Side-chain recognition between a minibinder and an archaeal IMP dehydrogenase

An arginine stands beside a hydrophobic patch on the target, an archaeal inosine-5-monophosphate dehydrogenase, offering both a charge to pair with and a long side chain to lie against. The structures described here, like every effect on binding, come from computation and not from measurement.

The target sequence is: MPVEDAMTTNVETTKPSIPVTEVAKVMAEKEIGSVVVVENGEAVGIICERDVLDKVVAADAKPGELTAEDIMEASLITTEPDTNILDSVRLMVRNGIGHLPVVDNETLIGILTVQDVLKAMPEFLETLPSREEMERGLGEATGEGVCEVCGEVGESLVEYNGRWICEECLDFLTG

The starting binder, 80 residues long, is: MSRELRRILRELEEKLRLADRVEDYDERNRTLFEALYLMFEAMDEIEESRMGEREFRRVFRRWRRLARKMRRKIRRHRAQ

Here is the predicted structure of the unmutated complex.
């Protein structure tokens, strides 16, 4: 799944010179966790709620005297629309970020959020093939038999407490 | 199974159980996202580990079972 299939395309932006008070108002009014700072069509930074908390409130700073540029995270970590979403998830966790700007040829086109990922993942997880089956063509069923708990035919019976049971029953009994 | 893989799978299982107990929506959102990350880290570790065919099948089956649990928990979370 490419990032562009899950990303939010209506990205809230601001300019470097905008006062922090205006940035905070937008975040509160639109109920959004981040604003991307854009200059000349390029993403140059991002402001998250934690930036406001840490760099303004906890610092006892006057928000009316600060601009977006003063508090933004300028070491911007981005992804591309055709990037595999799993690689972007890894990037987000590795860097401790919940909002990942999506850039195509230096142009901001979207943002990938934790909520976007969690929205997309149930369908993705449902369709995952067995990795071993894909890489080796090992679709060979071993341990076929009748589950001793539910009585249904299972392909990968597991021994549990002296009985051979299917994965569903094992999951229910251990879960 | 490697020590690292064992640690990752244990942590993943704990995150999934924690998700059932967390009442705050935003905190549960983060807990599930972290669990998702651990699931893919486990997949990478399974690929890199040297283990016999029988052990590999057992470990991979466990991983798939956790993926199905995660899918159900994410769907339940988003329905709230």
């Amino acid at each position: 799944m490419p990032v562009e299939d899950a990303m939010t395309t209506n990205v809230e932006t601001t300019k470097p010179s905008i006062p922090v008070t205006e940035v905070a108002k937008v975040m509160a009014e639109k109920e959004i966790g981040s604003v991307v700072v854009v200059e000349n069509g390029e993403a140059v930074g991002i402001i998250c709620e934690r930036d406001v908390l840490d760099k303004v409130v906890a610092a006892d700073a006057k928000p009316g005297e600060l601009t977006a540029e003063d508090i933004m995270e300028a070491s911007l970590i981005t992804t591309e629309p055709d990037t595999n979403i799993l690689d972007s998830v890894r990037l987000m966790v590795r860097n401790g970020i919940g909002h990942l700007p999506v850039v195509d040829n230096e142009t901001l086109i979207g943002i990938l959020t934790v909520q976007d990922v969690l929205k997309a993942m149930p369908e993705f997880l449902e369709t995952l093939p067995s990795r071993e089956e894909m890489e080796r063509g090992l679709g060979e069923a071993t341990g076929e038999g009748v589950c001793e708990v539910c009585g249904e035919v299972g392909e990968s019976l597991v021994e549990y407490n002296g009985r051979w049971i299917c994965e569903e029953c094992l999951d229910f009994l251990t879960g | 199974m490697s020590r690292e893989l064992r640690r990752i799978l244990r942590e993943l299982e704990e995150k999934l159980r924690l998700a059932d107990r967390v009442e705050d929506y935003d905190e549960r959102n983060r807990t599930l996202f972290e669990a998702l990350y651990l699931m893919f880290e486990a997949m990478d570790e399974i690929e890199e580990s040297r283990m016999g065919e029988r052990e590999f099948r057992r470990v991979f089956r466990r991983w798939r079972r956790l993926a199905r649990k995660m899918r159900r928990k994410i769907r339940r979370h988003r329905a709230q």

That arginine, target R90, forms a salt bridge with binder D44 and supports binder Y37. From the same binder helix, helix 2, the side chains of L32, F33, L36 and F40 cover nonpolar target residues including V89, V93, V114, L118 and L125. Helix 3 lies over target P122 and pairs basic side chains with target E126, E167 and D171. Each round makes one change to the incumbent, the best binder so far, and is judged against it.

Round 1. W63Y, in helix 3, is predicted to be harmless. The tryptophan only grazes target L128, and the smaller tyrosine makes no lasting contact, so there seems little to lose. With nothing gained either, the starting design remains the incumbent.

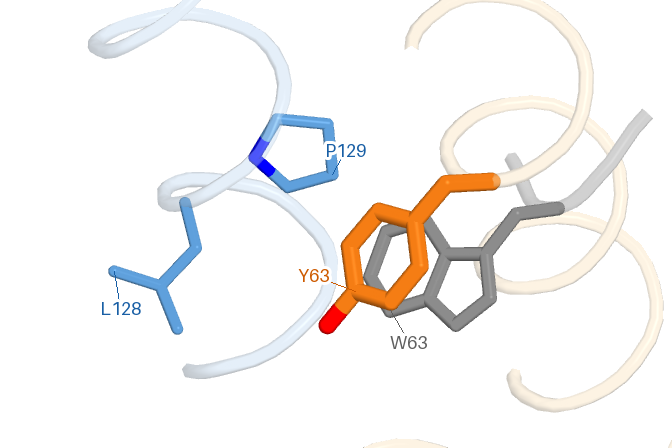
W63Y near target L128 and P129, with the old side chain in gray, the new one in orange and target residues in blue. The close-ups each come from a single predicted structure, whose polar contacts are dashed; some don't hold up in repeat predictions, and the text doesn't count them.

Round 2. N29H, in helix 2, is predicted to be harmful. The asparagine sits lightly against target V114, Q115 and L118, whereas the histidine variant cannot be placed reliably on the target. The ring may be a poor fit here, but there are no dependable contacts to show it. N29 stays.

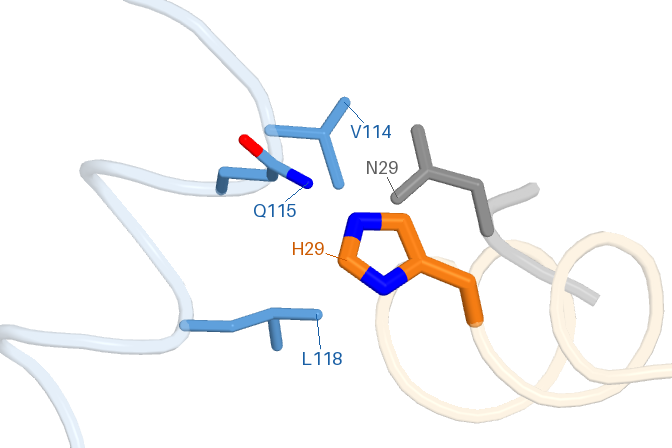
N29H with target V114, Q115 and L118.

Round 3. N29S puts a smaller side chain at the same position and is also predicted to be harmful. Again no trustworthy binding arrangement emerges. Bulk alone cannot explain both results, which suggests that asparagine's particular length and amide group suit this spot. The change is dropped.

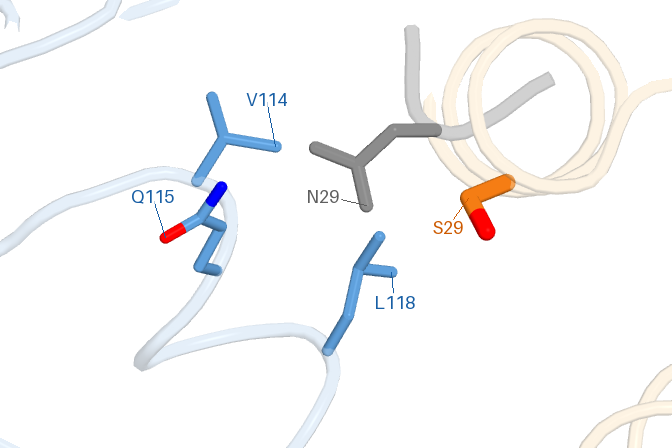
N29S laid onto the earlier design's pose, beside target V114, Q115 and L118.

Round 4. R30W, in helix 2, is predicted to be very helpful. The arginine has no stable partner, while the tryptophan lies against target V93 and V114 and the loop residues G96 and I97. Its broad ring probably covers nonpolar surface that the arginine leaves unused. Elsewhere, binder E41 gains a salt bridge with target R94, and binder R68 loses one with target E167. This variant becomes the incumbent.

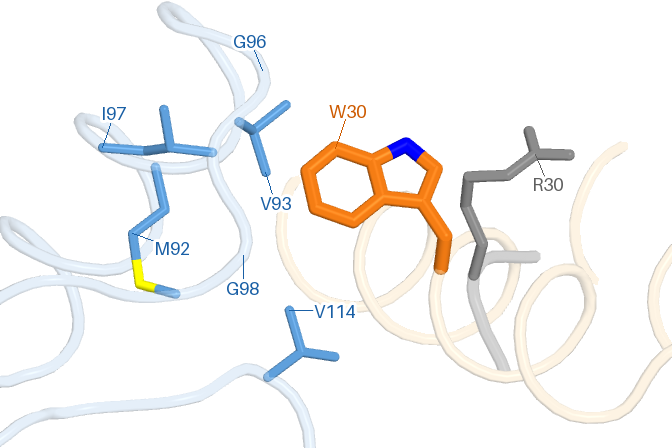
R30W among target M92, V93, G96, I97, G98 and V114.

Round 5. For R65K, in helix 3, the predicted effect is harmful. The arginine rests on target D171 and forms a salt bridge with it; lysine keeps the charge but holds no contact. The binder shifts, separating its W30 from target V93 and breaking the bridge from its R75 to target E126. The cost may lie in these wider losses as much as the local one. R65 is retained.

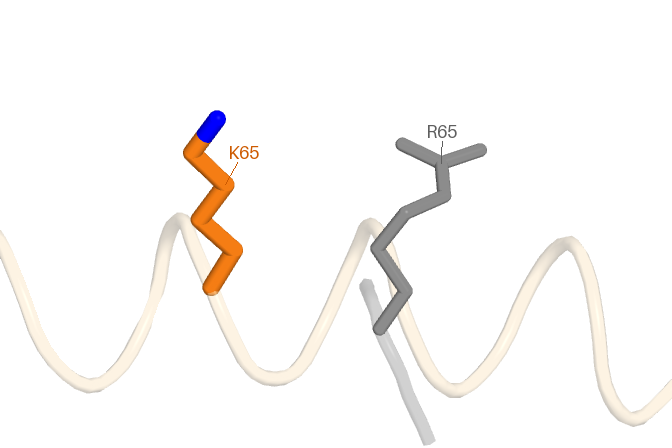
R65K, with the old binder laid onto the new pose and no target residue near enough to draw.

Round 6. R57Y, also in helix 3, is predicted to be very harmful. The arginine lies along target L138, but the stiffer tyrosine merely brushes target P129. The binder moves and picks up contacts through N29, F60 and W63, yet its F40 leaves target F124, its F60 leaves target P129, and its E41 parts from target R94. The new contacts apparently do not repay these losses, and the incumbent stands.

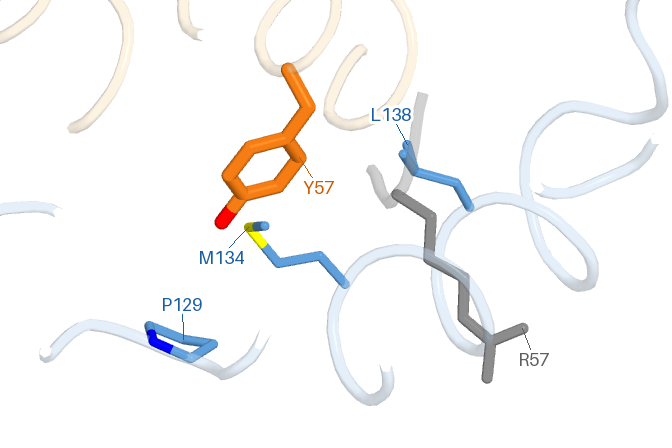
R57Y near target P129, M134 and L138, with the old binder laid onto the new pose.

Round 7. The prediction for W30Q is that it is very harmful. Glutamine keeps none of the ring's contacts with target V93, G96, I97 and V114, and the bridge from binder E41 to target R94 also goes. Neither glutamine nor arginine engages this patch, which points to a need for a broad nonpolar surface. W30 is kept.

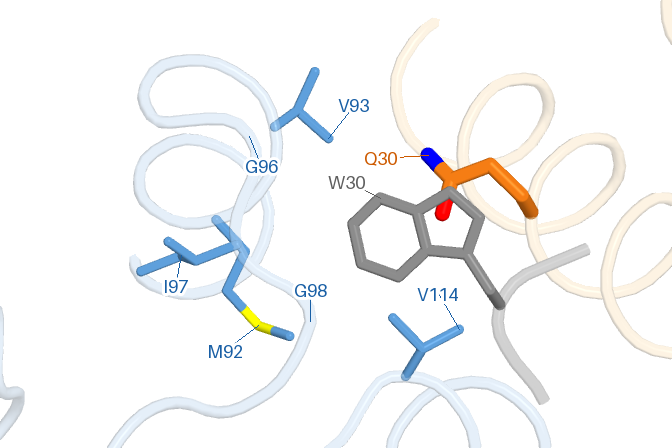
W30Q with target V93, G96, I97, V114 and their neighbors.

Round 8. E41R reverses a charge on helix 2 and is predicted to be very harmful. The glutamate forms salt bridges with target R90 and R94. The arginine finds no steady partner, and the binder adopts a different pose. Lost attraction, together with repulsion between like charges, is the likely cause. E41 remains.

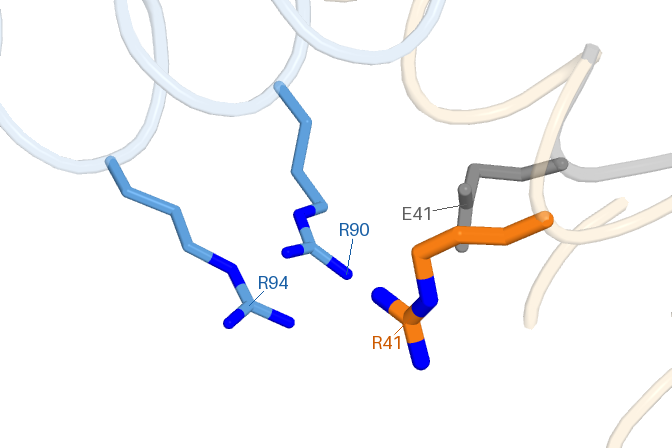
E41R with target R90 and R94.

Round 9. R62K, in helix 3, is predicted to be harmful. The arginine only skims target D171 and G175, and lysine loses even that, which hardly explains the result. The binder also shifts: its N29, F60 and W63 gain contacts, but its F40 leaves target F124 and its E41 loses the bridges to target R90 and R94. These distant losses may be what matters. The incumbent is unchanged.

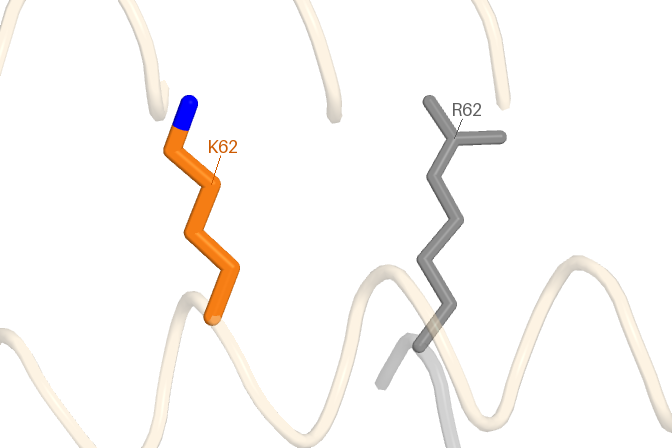
R62K, with the old binder superimposed on the new pose and no target residue within drawing range.

Round 10. R75L, late in helix 3, is predicted to be helpful. Leucine gives up the arginine's salt bridge with target E126 but stays against target P122, and binder R71 gains a hydrogen bond to that proline's backbone. A compact nonpolar side chain plausibly suits the proline ring and lets its neighbor settle. The change joins R30W in the new incumbent.

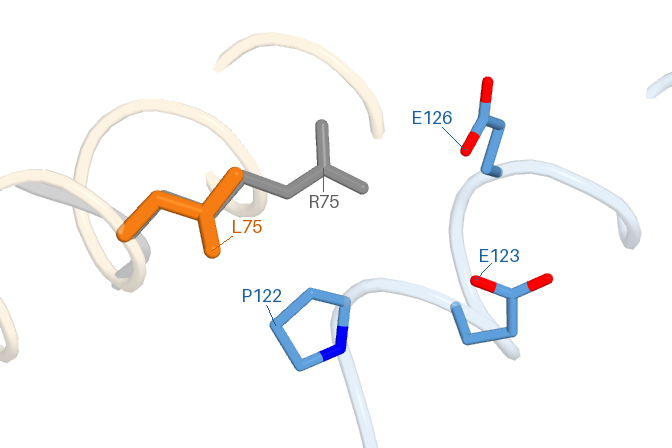
R75L beside target P122, E123 and E126.

Round 11. N29S, now made on this incumbent, is again predicted to be harmful. Serine touches target V114, Q115 and L118 as lightly as asparagine does, so the local contacts offer no explanation. The pose shifts, however. Despite some new packing, binder F40, F56 and W63 lose target F124, L138 and L128 respectively, and binder D26 approaches the like charge of target E49. Asparagine may help to seat the helix, and it stays.

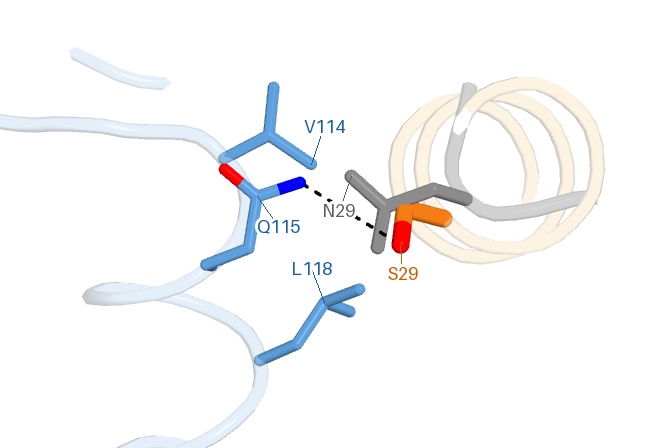
N29S next to target V114, Q115 and L118.

Round 12. R58M, in helix 3, is predicted to be harmless. Neither arginine nor methionine holds a contact with the target, which probably explains why removing the charge matters so little. The change is not carried forward.

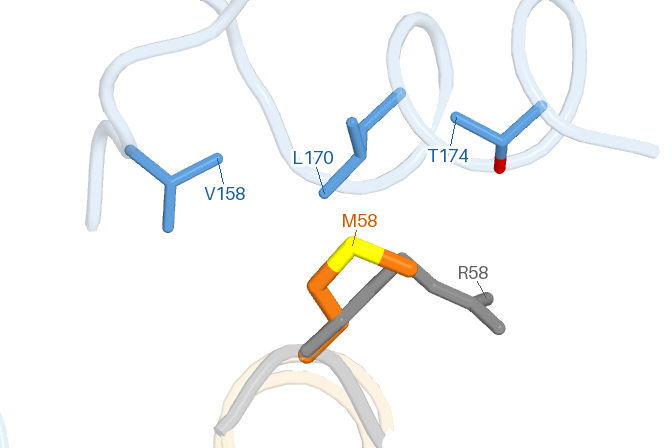
R58M with target V158, L170 and T174.

Round 13. For R64D, a charge reversal in helix 3, the predicted effect is neutral. The arginine lies against target P129, while the aspartate just reaches target R131. Binder R68 also comes near the like charge of target R131, and binder R71 loses contact with target L125. These differences appear to be minor or to offset one another, and the incumbent keeps R64.

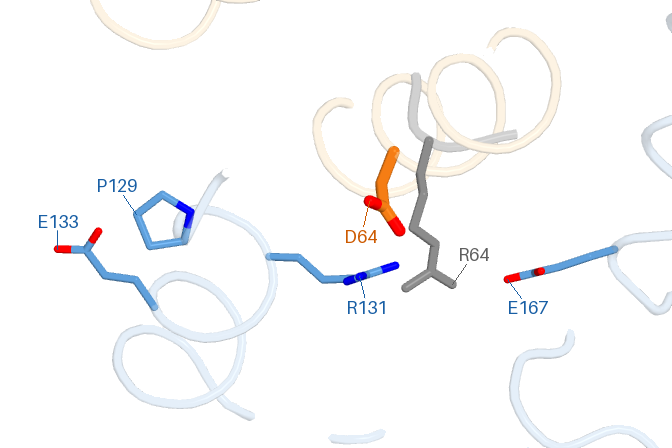
R64D among target P129, R131, E133 and E167.

Round 14. R65K returns, and this time it is predicted to be harmless. Lysine again loses contact with target D171, and the pose again shifts. In this incumbent, though, the arginine rests on D171 without a salt bridge, so there may be less to lose than in round 5. The change brings no advantage and is set aside.

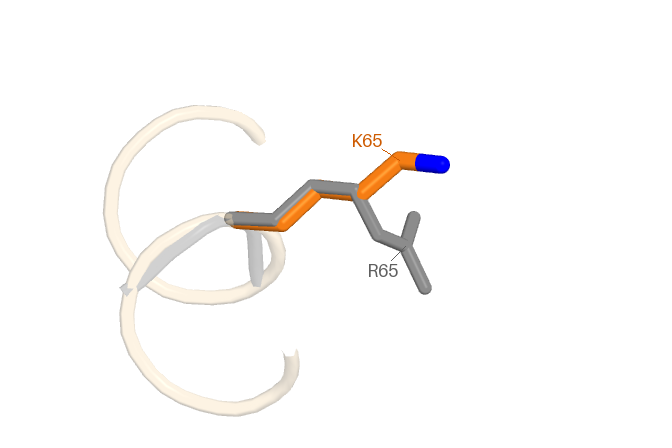
R65K, shown with the old binder laid onto the new pose and no target residue close enough to include.

Round 15. F33W, in helix 2, is predicted to be very harmful. Phenylalanine nestles among target V89, M92, V93, V114 and V117, and tryptophan keeps all of these except V89. The binder shifts, however, and although its F40 reaches target V89, its W30 comes away from target G96, I97 and V114. The larger ring seems to be accommodated at its neighbor's expense. F33 stays.

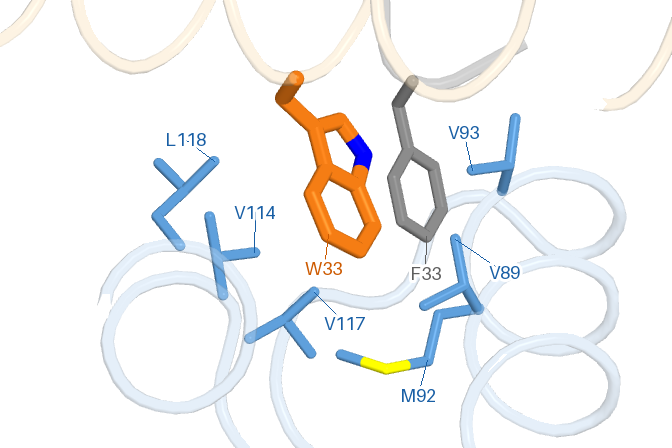
F33W among target V89, M92, V93, V114, V117 and L118.

Round 16. R78L, near the end of helix 3, is predicted to be helpful. The arginine lies against target K119 and hydrogen-bonds to its backbone. Leucine gives up that bond but contacts both L118 and K119 of the target, probably adding nonpolar burial while removing a positive charge beside a lysine. Binder Y25 gains a hydrogen bond to target Q115, and binder F56 loses touch with target L138. The variant becomes the incumbent.

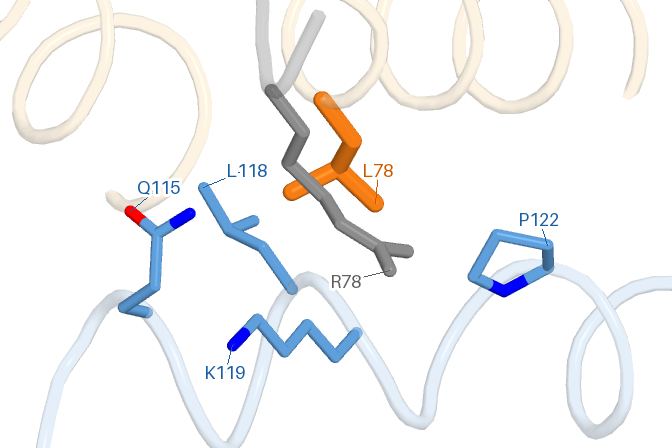
R78L beside target Q115, L118, K119 and P122.

Round 17. Y37F removes a hydroxyl from helix 2 and is predicted to be harmless. The ring still rests on target R90 and V93, although the hydrogen bond and packing with target R94 are gone. The ring therefore appears to do most of the work here. The incumbent keeps its tyrosine.

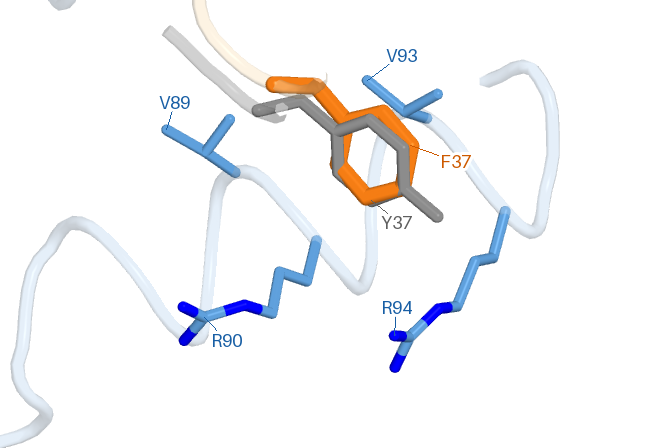
Y37F with target V89, R90, V93 and R94.

The best design overall is the incumbent from round 16, carrying R30W, R75L and R78L. It is predicted to bind far better than the starting design, and its interface is modelled with confidence.

Its sequence is: MSRELRRILRELEEKLRLADRVEDYDERNWTLFEALYLMFEAMDEIEESRMGEREFRRVFRRWRRLARKMRRKILRHLAQ

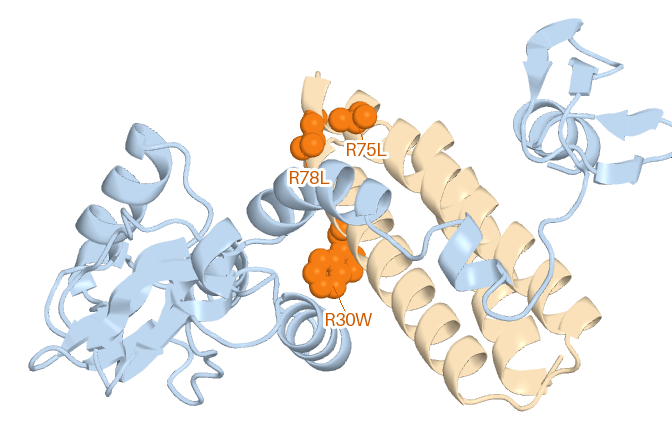
The whole final complex, with the target in pale blue, the binder in pale orange and the side chains that differ from the start as orange spheres.

The predictions favor a binder whose helix 2 presents a broad nonpolar face. Position 30 is best served by tryptophan, which covers target V93, G96, I97 and V114, and position 33 by phenylalanine, which fits the adjoining hydrophobic cluster. Binder L32, L36, M39 and F40 extend this face across target L118, M121, F124 and L125, although no round tests them directly. Either tyrosine or phenylalanine serves at position 37. At the edge of the patch, target R90 and R94 call for acidic partners, supplied by binder E41 with D44 alongside.

On helix 3, the predictions favor leucine over arginine at positions 75 and 78, against target P122, L118 and K119. They also favor keeping binder R57 against target L138, and keeping binder R62 and helix 2's N29 despite their light contacts. Binder R65 matters in one background and not in another, while positions 58, 63 and 64 tolerate the changes tried. The choices to avoid are a flexible polar side chain at 30, a larger ring at 33, a positive charge at 41 and tyrosine at 57, along with seemingly mild changes that move the binder enough to loosen helix 2's hold on the target.